The target is an NYN domain-containing protein from Archaea, and the binder is a nanobody. Residues in both are numbered sequentially along the chains shown here.

Target: MRDSVGLIVNGPNVLLKKYNFNLESILNAVKNWGRIVIGKVILNHNAPQKLIETVINHGLEPVIVNGRVDVAFTVEAMKLIYNSKISVLALAVRDAHFLPVLIEAKKAGKEVVIVGPRVLSEVLQNAADKVIILSP
Starting binder: QVQLQESGGGLVQPGGSLRLSCAASGDTISEYVLGWYRQSPGKQRELVATISSYGNPYHVYSVKGRFTISRENAKNAWYLQMNSLKPEDTGVYYCHAGRPGRPGSWGQGTQVTVSS

Here is the predicted structure of the unmutated complex.
């Protein structure tokens, strides 16, 4: 049986033109680790409408926030961590301050896959079970 | 593949209300992200509202506070309650269902006309 993947993407953190990251690249990289059963993309309130529609068109949930994106990302990640139907947590993030999320996922028995750009924090890379670096 | 059928469209006066329904068959909707789009004449189809598999709704700014998306997994259906309708809400409304790793599915559309 294939592993069930929960995917969460920090939109402001990784969906930047300068890294040439897009949702299709993230999805293609993650699909090799199992079937994505839940996917979420955290976006701030000023996200372009076309980006929101792209998220929906890939079958992912846009989580639009007015407050701190980091807080919203962490809350939604915890929901996936404690979802018993998820065996793999795939995080598309860049910054080291998300390390507590990775640690909690591993404590909950989840395999942690990090998807990020070349500038992905070395602390996150060392903590993850698998690291996927996406470059153009 | 999931097949979708809209109902509930019609002609209504400004300020009136309509409730659209989408019935799904061929698959259960529990893992799907569900939505409503609309298309005015001469324009591209645009998002109106979406609701996650967890039941978290999102409404575009132009309809926020007037429209409410909801889902009923037990009936394999979801809805768009449209209140305080305006002439600019006129168009063909399409339901949409998607899940990761698949092309989304679309209904055939139901006409909504808001006219005095």

Every structure and every binding outcome below is computed; nothing has been measured in a laboratory.

## Trial 1: G101L

The starting design serves as the first current lead. G101 lies in the binder's CDR3, where it has only slight contact with the target's H58. The replacement, G101L, puts a sizeable hydrophobic side chain where there was none.

Predicted affinity is about the same, so the starting design remains the current lead. In the model, L101 rests against the target's L27 and K31, and the binder's Y54 gains an H-bond to N83. The extra contact seems to bring no net benefit, and the contacts don't show why.

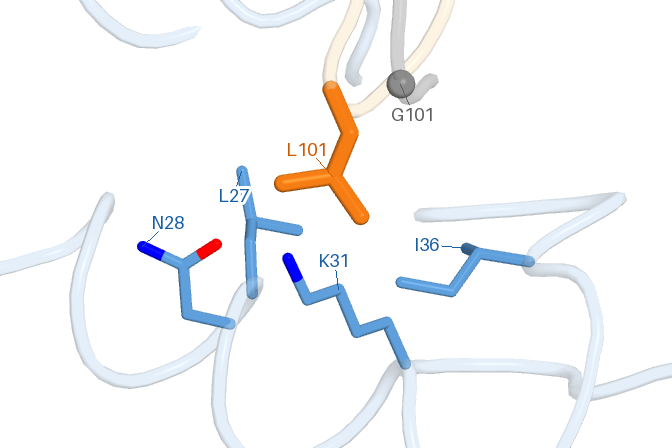
Close-up of G101L with target residues L27, N28, K31 and I36; the old side chain is gray, the new one orange and the target's residues blue. Only one of the repeated predictions is pictured each time, with dashes for its possible hydrogen bonds; the text goes by what most predictions agree on, which may be fewer bonds.

## Trial 2: I29L/S52N

Two replacements come together. I29, in CDR1, has no steady contact with the target. S52, in CDR2, sits against the target's E61. I29L keeps a hydrophobic side chain of similar size, while S52N swaps a small polar side chain for a larger one.

The pair ranks far lower by prediction, and the lead is unchanged. The model can't place this variant reliably, so there are no new contacts to read. Nor can the drop be assigned to either replacement from this trial.

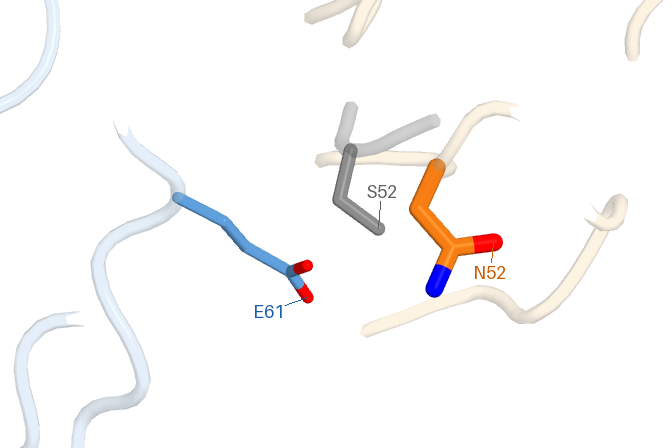
Close-up of S52N with the target's E61.

## Trial 3: V33L/S52N

S52N returns, this time with V33L. V33 is a CDR1 residue that lightly touches the target's G59, L60 and E61, close to where S52 meets E61. Leucine is one carbon larger than valine and equally hydrophobic.

Predicted affinity is lower, and the starting design stays in the lead. Again the modelled complex is too uncertain to show what the new side chains do, so the contacts offer no explanation.

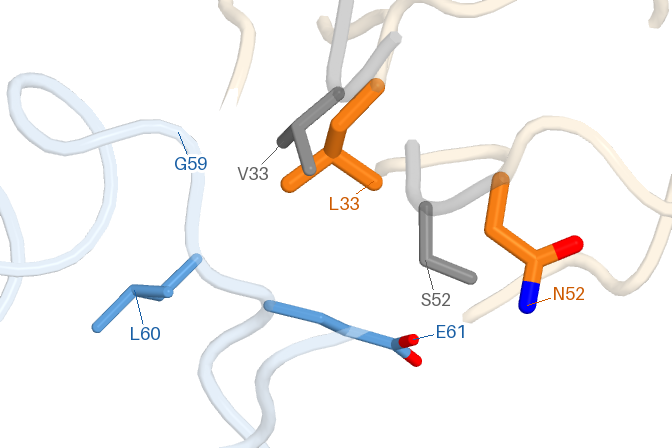
Close-up of V33L/S52N with target residues G59, L60 and E61.

## Trial 4: V33T/N56G

V33T exchanges a hydrophobic side chain for one of similar size that carries a hydroxyl. N56G, in CDR2, removes a side chain that makes an H-bond to the target's E61.

This pair ranks far lower in the predictions and is not carried forward. No dependable placement emerges for it. Losing the H-bonding side chain at 56 may contribute, but V33T changes at the same time, so the two effects can't be separated.

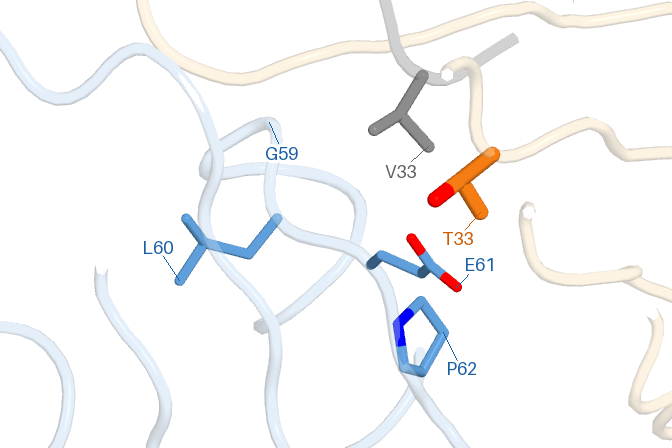
Close-up of V33T with target residues G59, L60, E61 and P62.

## Trial 5: S52N

Here S52N stands alone. In the lead, S52 rests against E61, an acidic residue on one of the target's strands. Asparagine is bulkier and could, in principle, offer E61 an H-bond.

Predicted affinity is far lower, so S52 stays. The model gives no trustworthy view of N52, and whether that possible H-bond forms is unknown. What the trial does show is that S52N is predicted to hurt this lead without help from any other replacement.

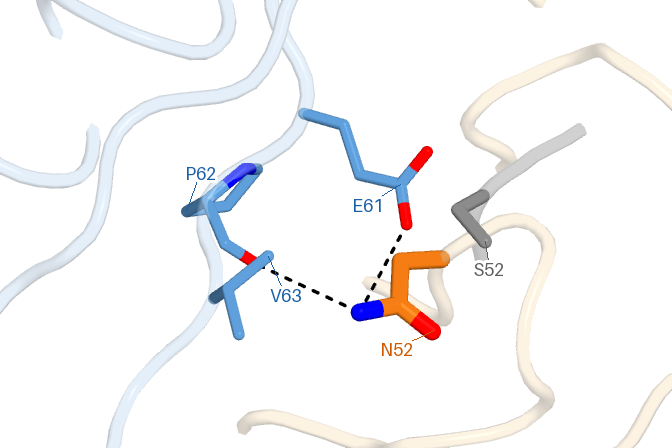
Close-up of S52N with target residues E61, P62 and V63.

## Trial 6: V33S

V33S is also a single replacement. It trades V33, with its light contacts to G59, L60 and E61, for a smaller, polar side chain.

The variant ranks lower by prediction, and the lead keeps V33. Its pose is too uncertain for contacts to be read. A plausible reason is the loss of hydrophobic bulk at a position that sits close to the target.

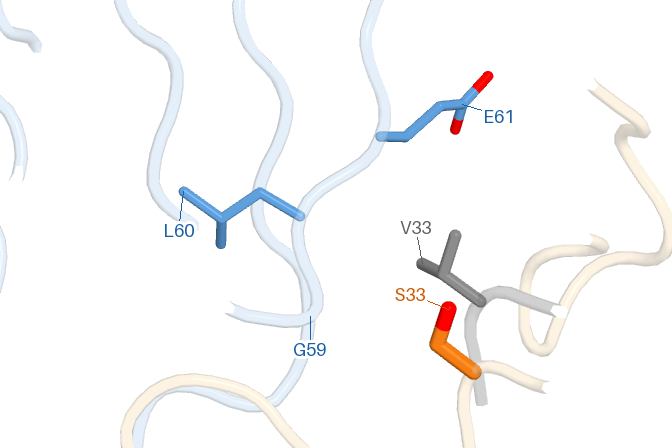
Close-up of V33S with target residues G59, L60 and E61.

## Trial 7: T50F

T50 is in CDR2 and rests against I56, a hydrophobic residue on one of the target's helices. T50F replaces a small side chain with a large aromatic one.

Predicted affinity is higher, and T50F becomes part of the current lead. F50 now covers both I56 and P62. The binder's H96 also comes to rest on I56, while Y58 gives up its contact with I52. The likely reason is size and hydrophobicity: phenylalanine can cover more of this nonpolar patch than threonine.

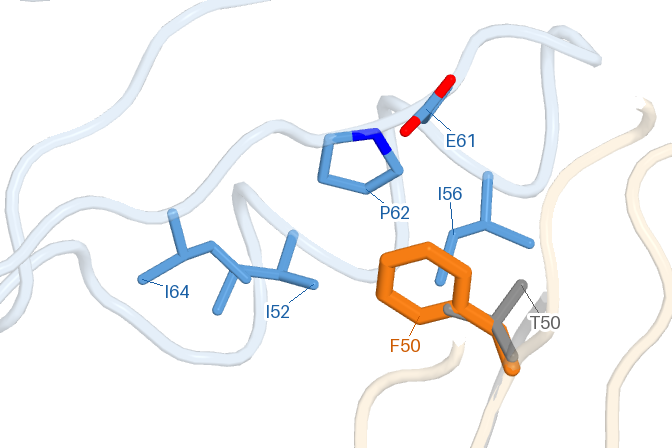
Close-up of T50F with target residues I52, I56, E61, P62 and I64.

## Trial 8: S52N

S52N is tried again, now beside F50. As before, S52 starts out against the target's E61.

The replacement ranks lower in the predictions, and the lead keeps S52. This time the model does show N52: it stays against E61 and adds an H-bond to it. Meanwhile, the binder's Y54 loses its contact with I38. That loss may offset the new H-bond, though the contacts alone can't settle it.

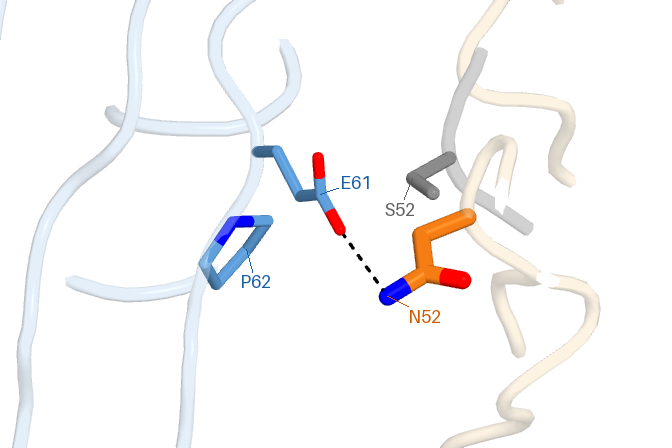
Close-up of S52N with target residues E61 and P62.

## Trial 9: V33N/F50L

V33, which now lightly touches I56 as well as G59, L60 and E61, becomes a polar asparagine. F50, which covers I56 and P62, becomes leucine, still hydrophobic but smaller and not aromatic.

Predicted affinity is far lower, and both residues stay as they were. The model finds no reliable arrangement. Both replacements weaken the hydrophobic character or bulk facing the target, which may be why, but their shares can't be told apart.

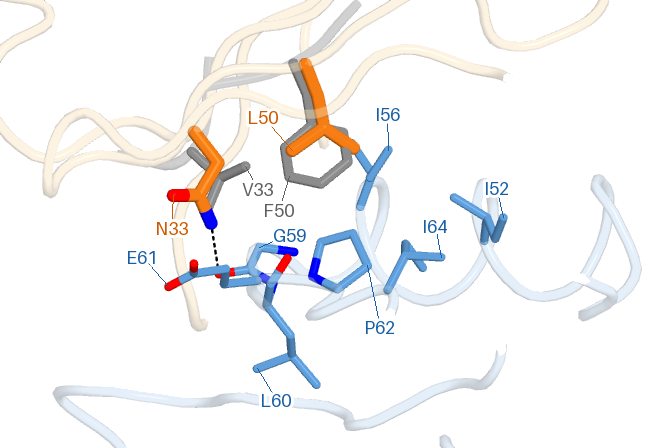
Close-up of V33N/F50L with target residues I52, I56, G59, L60, E61, P62 and I64.

## Trial 10: G98S/R99D

Both replacements are in CDR3. G98 has a slight contact with the target's G59. R99 lies near the target's R35, placing two positive charges close together. G98S adds a hydroxyl, and R99D reverses the binder's charge.

The pair ranks lower by prediction, and the lead is unchanged. S98 makes an H-bond to the backbone of I56, but D99 only brushes G59 and forms no salt bridge with R35. Elsewhere, H96 loses I56 and Y54 loses I38, while V33, Y58 and P100 pick up contacts with E61, I52 and V37. This mixture doesn't clearly explain the result.

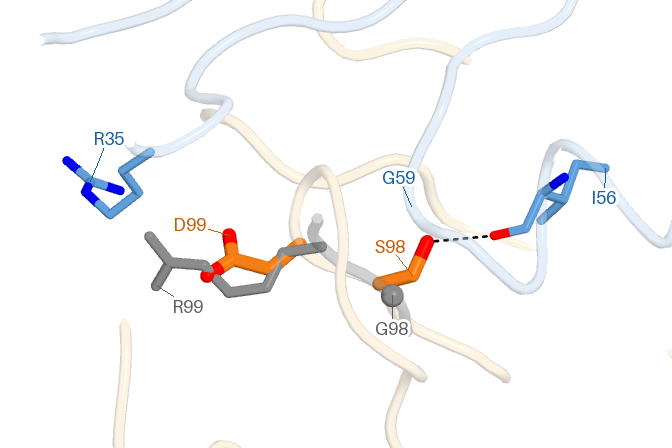
Close-up of G98S/R99D with target residues R35, I56 and G59.

## Trial 11: Y58W/H96E

Y58, in CDR2, rests on the target's I64, and H96, in CDR3, rests on I56. Y58W exchanges one large aromatic side chain for another, while H96E introduces a negative charge.

Predicted affinity is lower, so Y58 and H96 are kept. W58 still covers I64, but E96 has only slight contact with I56 and N57. V33 gains contact with I56. An acidic side chain suits a hydrophobic neighbor like I56 poorly, which may account for some of the drop, though Y58W is not ruled out.

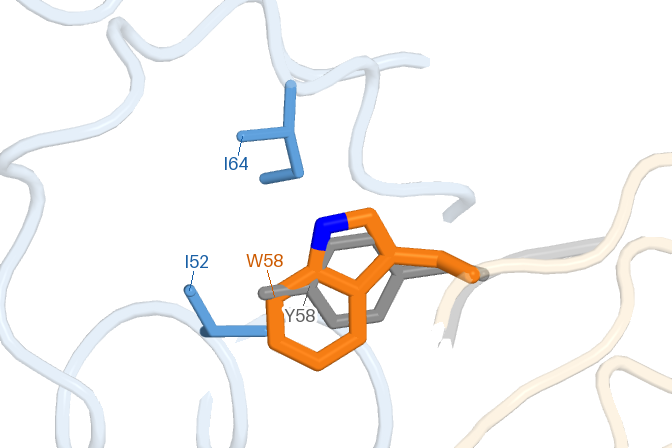
Close-up of Y58W with target residues I52 and I64.

## Trial 12: Y54R/G104A

Y54, in CDR2, lies against the target's I38 and K40. G104, in CDR3, lightly touches N57. Y54R brings in a long, positively charged side chain, and G104A adds a single methyl group.

This variant ranks higher in the predictions, and both replacements join the current lead. R54 forms a salt bridge with E61, although it also sits near the like-charged K40. A104 touches N57 about as lightly as glycine did, and P100 loses its contact with L60. The salt bridge is a reasonable explanation, but no trial separates the two replacements.

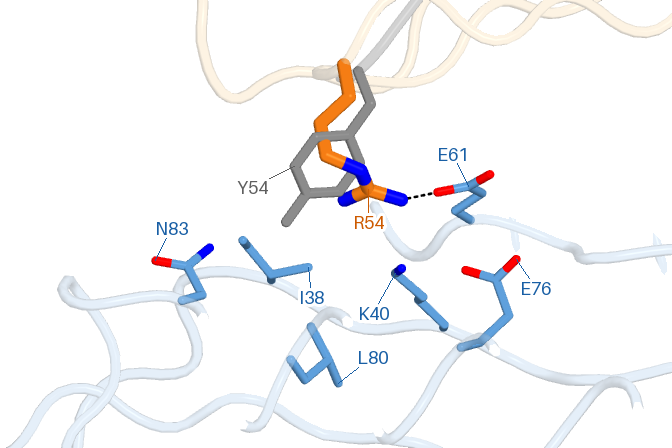
Close-up of Y54R with target residues I38, K40, E61, E76, L80 and N83.

## Trial 13: S52N

S52N appears alone once more, now in a lead with both F50 and R54. S52 still rests on E61, the residue that R54 also engages.

Predicted affinity is lower, and S52 remains in the lead. N52 again stays against E61 and makes an H-bond to it, and H96 gains an H-bond to N57. On paper these are gains, so the visible contacts don't explain the lower ranking.

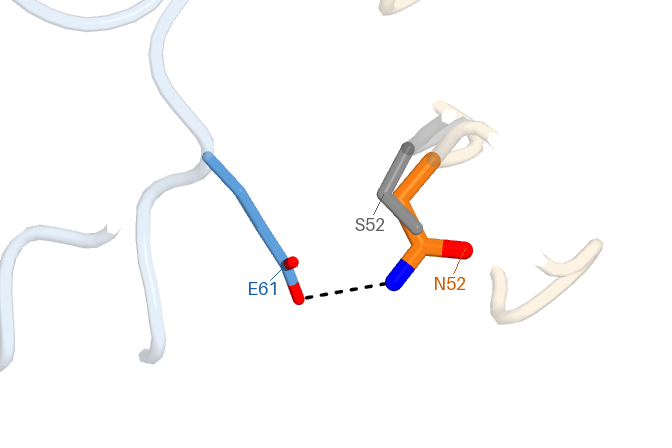
Close-up of S52N with the target's E61.

## Trial 14: G98V/R99N

G98 has slight contact with I56 and G59, and R99 is still near the like-charged R35. G98V adds a hydrophobic side chain, and R99N removes the positive charge.

The pair ranks far lower by prediction and is left behind. V98 does rest on I56 and G59, while N99 only grazes G59. V33, Y58 and P100 gain contacts with E61, I52 and V37, but Y37 loses E53 and H96 loses I56. V98 may be taking up space near I56 that H96 had used; the size of the drop remains unexplained.

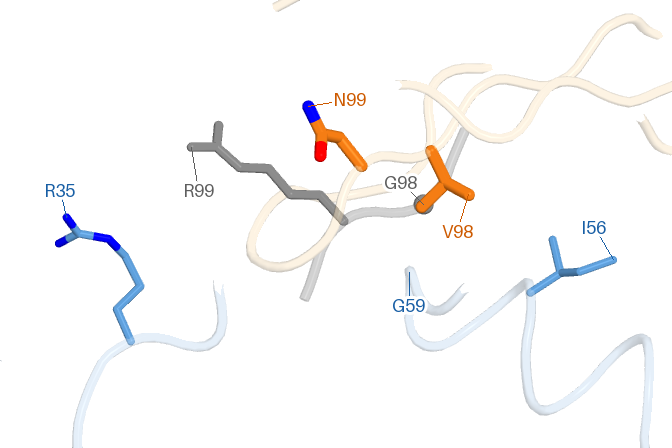
Close-up of G98V/R99N with target residues R35, I56 and G59.

## Trial 15: V33G/R99N

V33 now rests more firmly on G59 and L60. V33G removes its side chain altogether, while R99N again takes away the positive charge near R35.

Predicted affinity is far lower, and the lead stands. G33 has no steady contact with the target, N99 barely reaches R35, and the whole binder shifts. L47 loses its backbone H-bond to E53, while Y37 gains an H-bond to N57. Loss of the hydrophobic side chain at 33 is a likely contributor, but R99N may matter too.

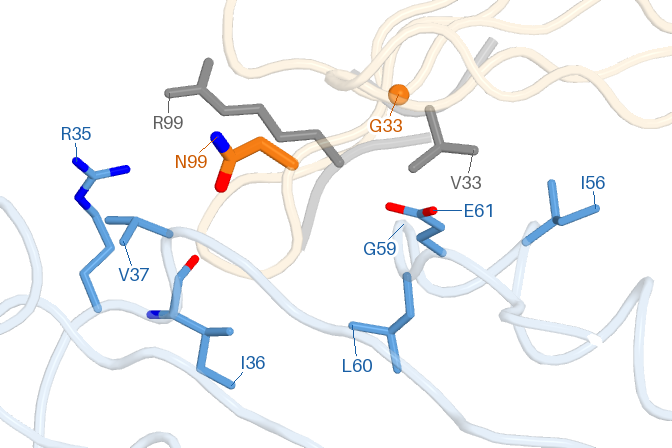
Close-up of V33G/R99N with target residues R35, I36, V37, I56, G59, L60 and E61.

## Trial 16: V33L/S52N

This pair, first seen on the starting design, is now tried beside F50, R54 and A104. V33 rests on G59 and L60, and S52 on E61.

The variant ranks higher in the predictions and becomes the current lead. L33 covers I56 and E61, and N52 keeps its contact with E61 while adding an H-bond. F50 also reaches I64, and L47 gains a backbone H-bond to Q49, although H96 loses I56. Since S52N alone ranks lower on this same lead, V33L appears to make the difference in N52's company, probably through its larger hydrophobic side chain.

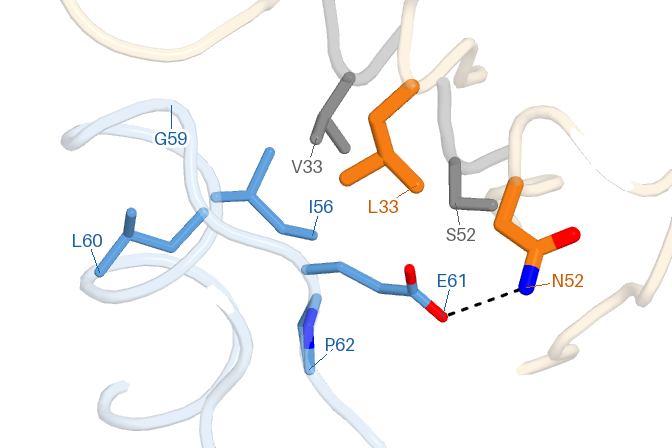
Close-up of V33L/S52N with target residues I56, G59, L60, E61 and P62.

## The final design

The last lead is the best overall, with predicted affinity far higher than the starting design's. It carries V33L, T50F, S52N, Y54R and G104A.

Final binder: QVQLQESGGGLVQPGGSLRLSCAASGDTISEYLLGWYRQSPGKQRELVAFINSRGNPYHVYSVKGRFTISRENAKNAWYLQMNSLKPEDTGVYYCHAGRPGRPASWGQGTQVTVSS

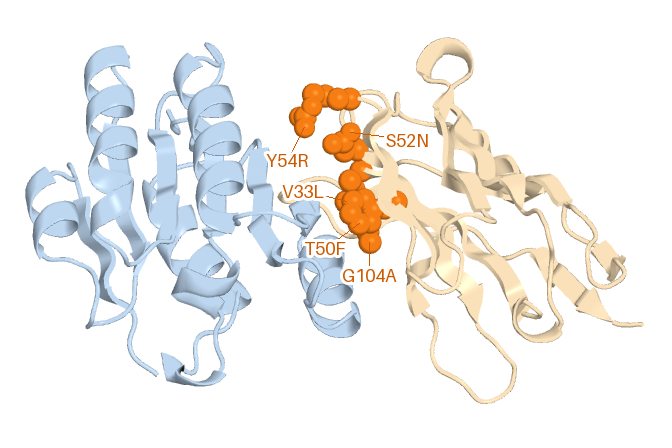
The whole final complex, with the target pale blue, the binder pale orange and the side chains that differ from the start shown as orange spheres.

## What this target wants from a binder

The predictions favor a hydrophobic center flanked by polar contacts. The target's I56 is the main anchor, with I52, P62 and I64 nearby. Position 50 meets this patch best with a large aromatic side chain: T50F is the clearest single gain. Position 58 also serves as an aromatic contact to I52 and I64. Tryptophan there is not shown to help, since it was tried only alongside H96E.

Position 33 favors hydrophobic bulk. Serine alone ranks lower, and threonine, asparagine and glycine all appear in lower-ranking pairs. Leucine is favored only in the final setting, together with N52; the same pair ranks lower on the starting design.

The target's E61 calls for polar or positively charged partners, but an added H-bond is no guarantee. S52N ranks lower every time it is tried alone, and higher only with L33 in the later lead. Arginine at 54 is a promising partner for E61, with two cautions: it arrived with G104A, and in the final model it lies near K40 and K79, with the salt bridge to E61 no longer evident. N56 is worth keeping for its H-bond to E61 in the starting model, though its removal was tested only alongside V33T.

In CDR3, P100 rests on I36 and G59 in the final model and was never replaced. Changes at 98 and 99 rank lower in every combination tried, even though R99 sits near the like-charged R35, so removing an apparent charge clash is not a dependable gain. The predictions advise against small or polar side chains at 33, an acidic one at 96 near I56, and judging any replacement by its new contacts alone.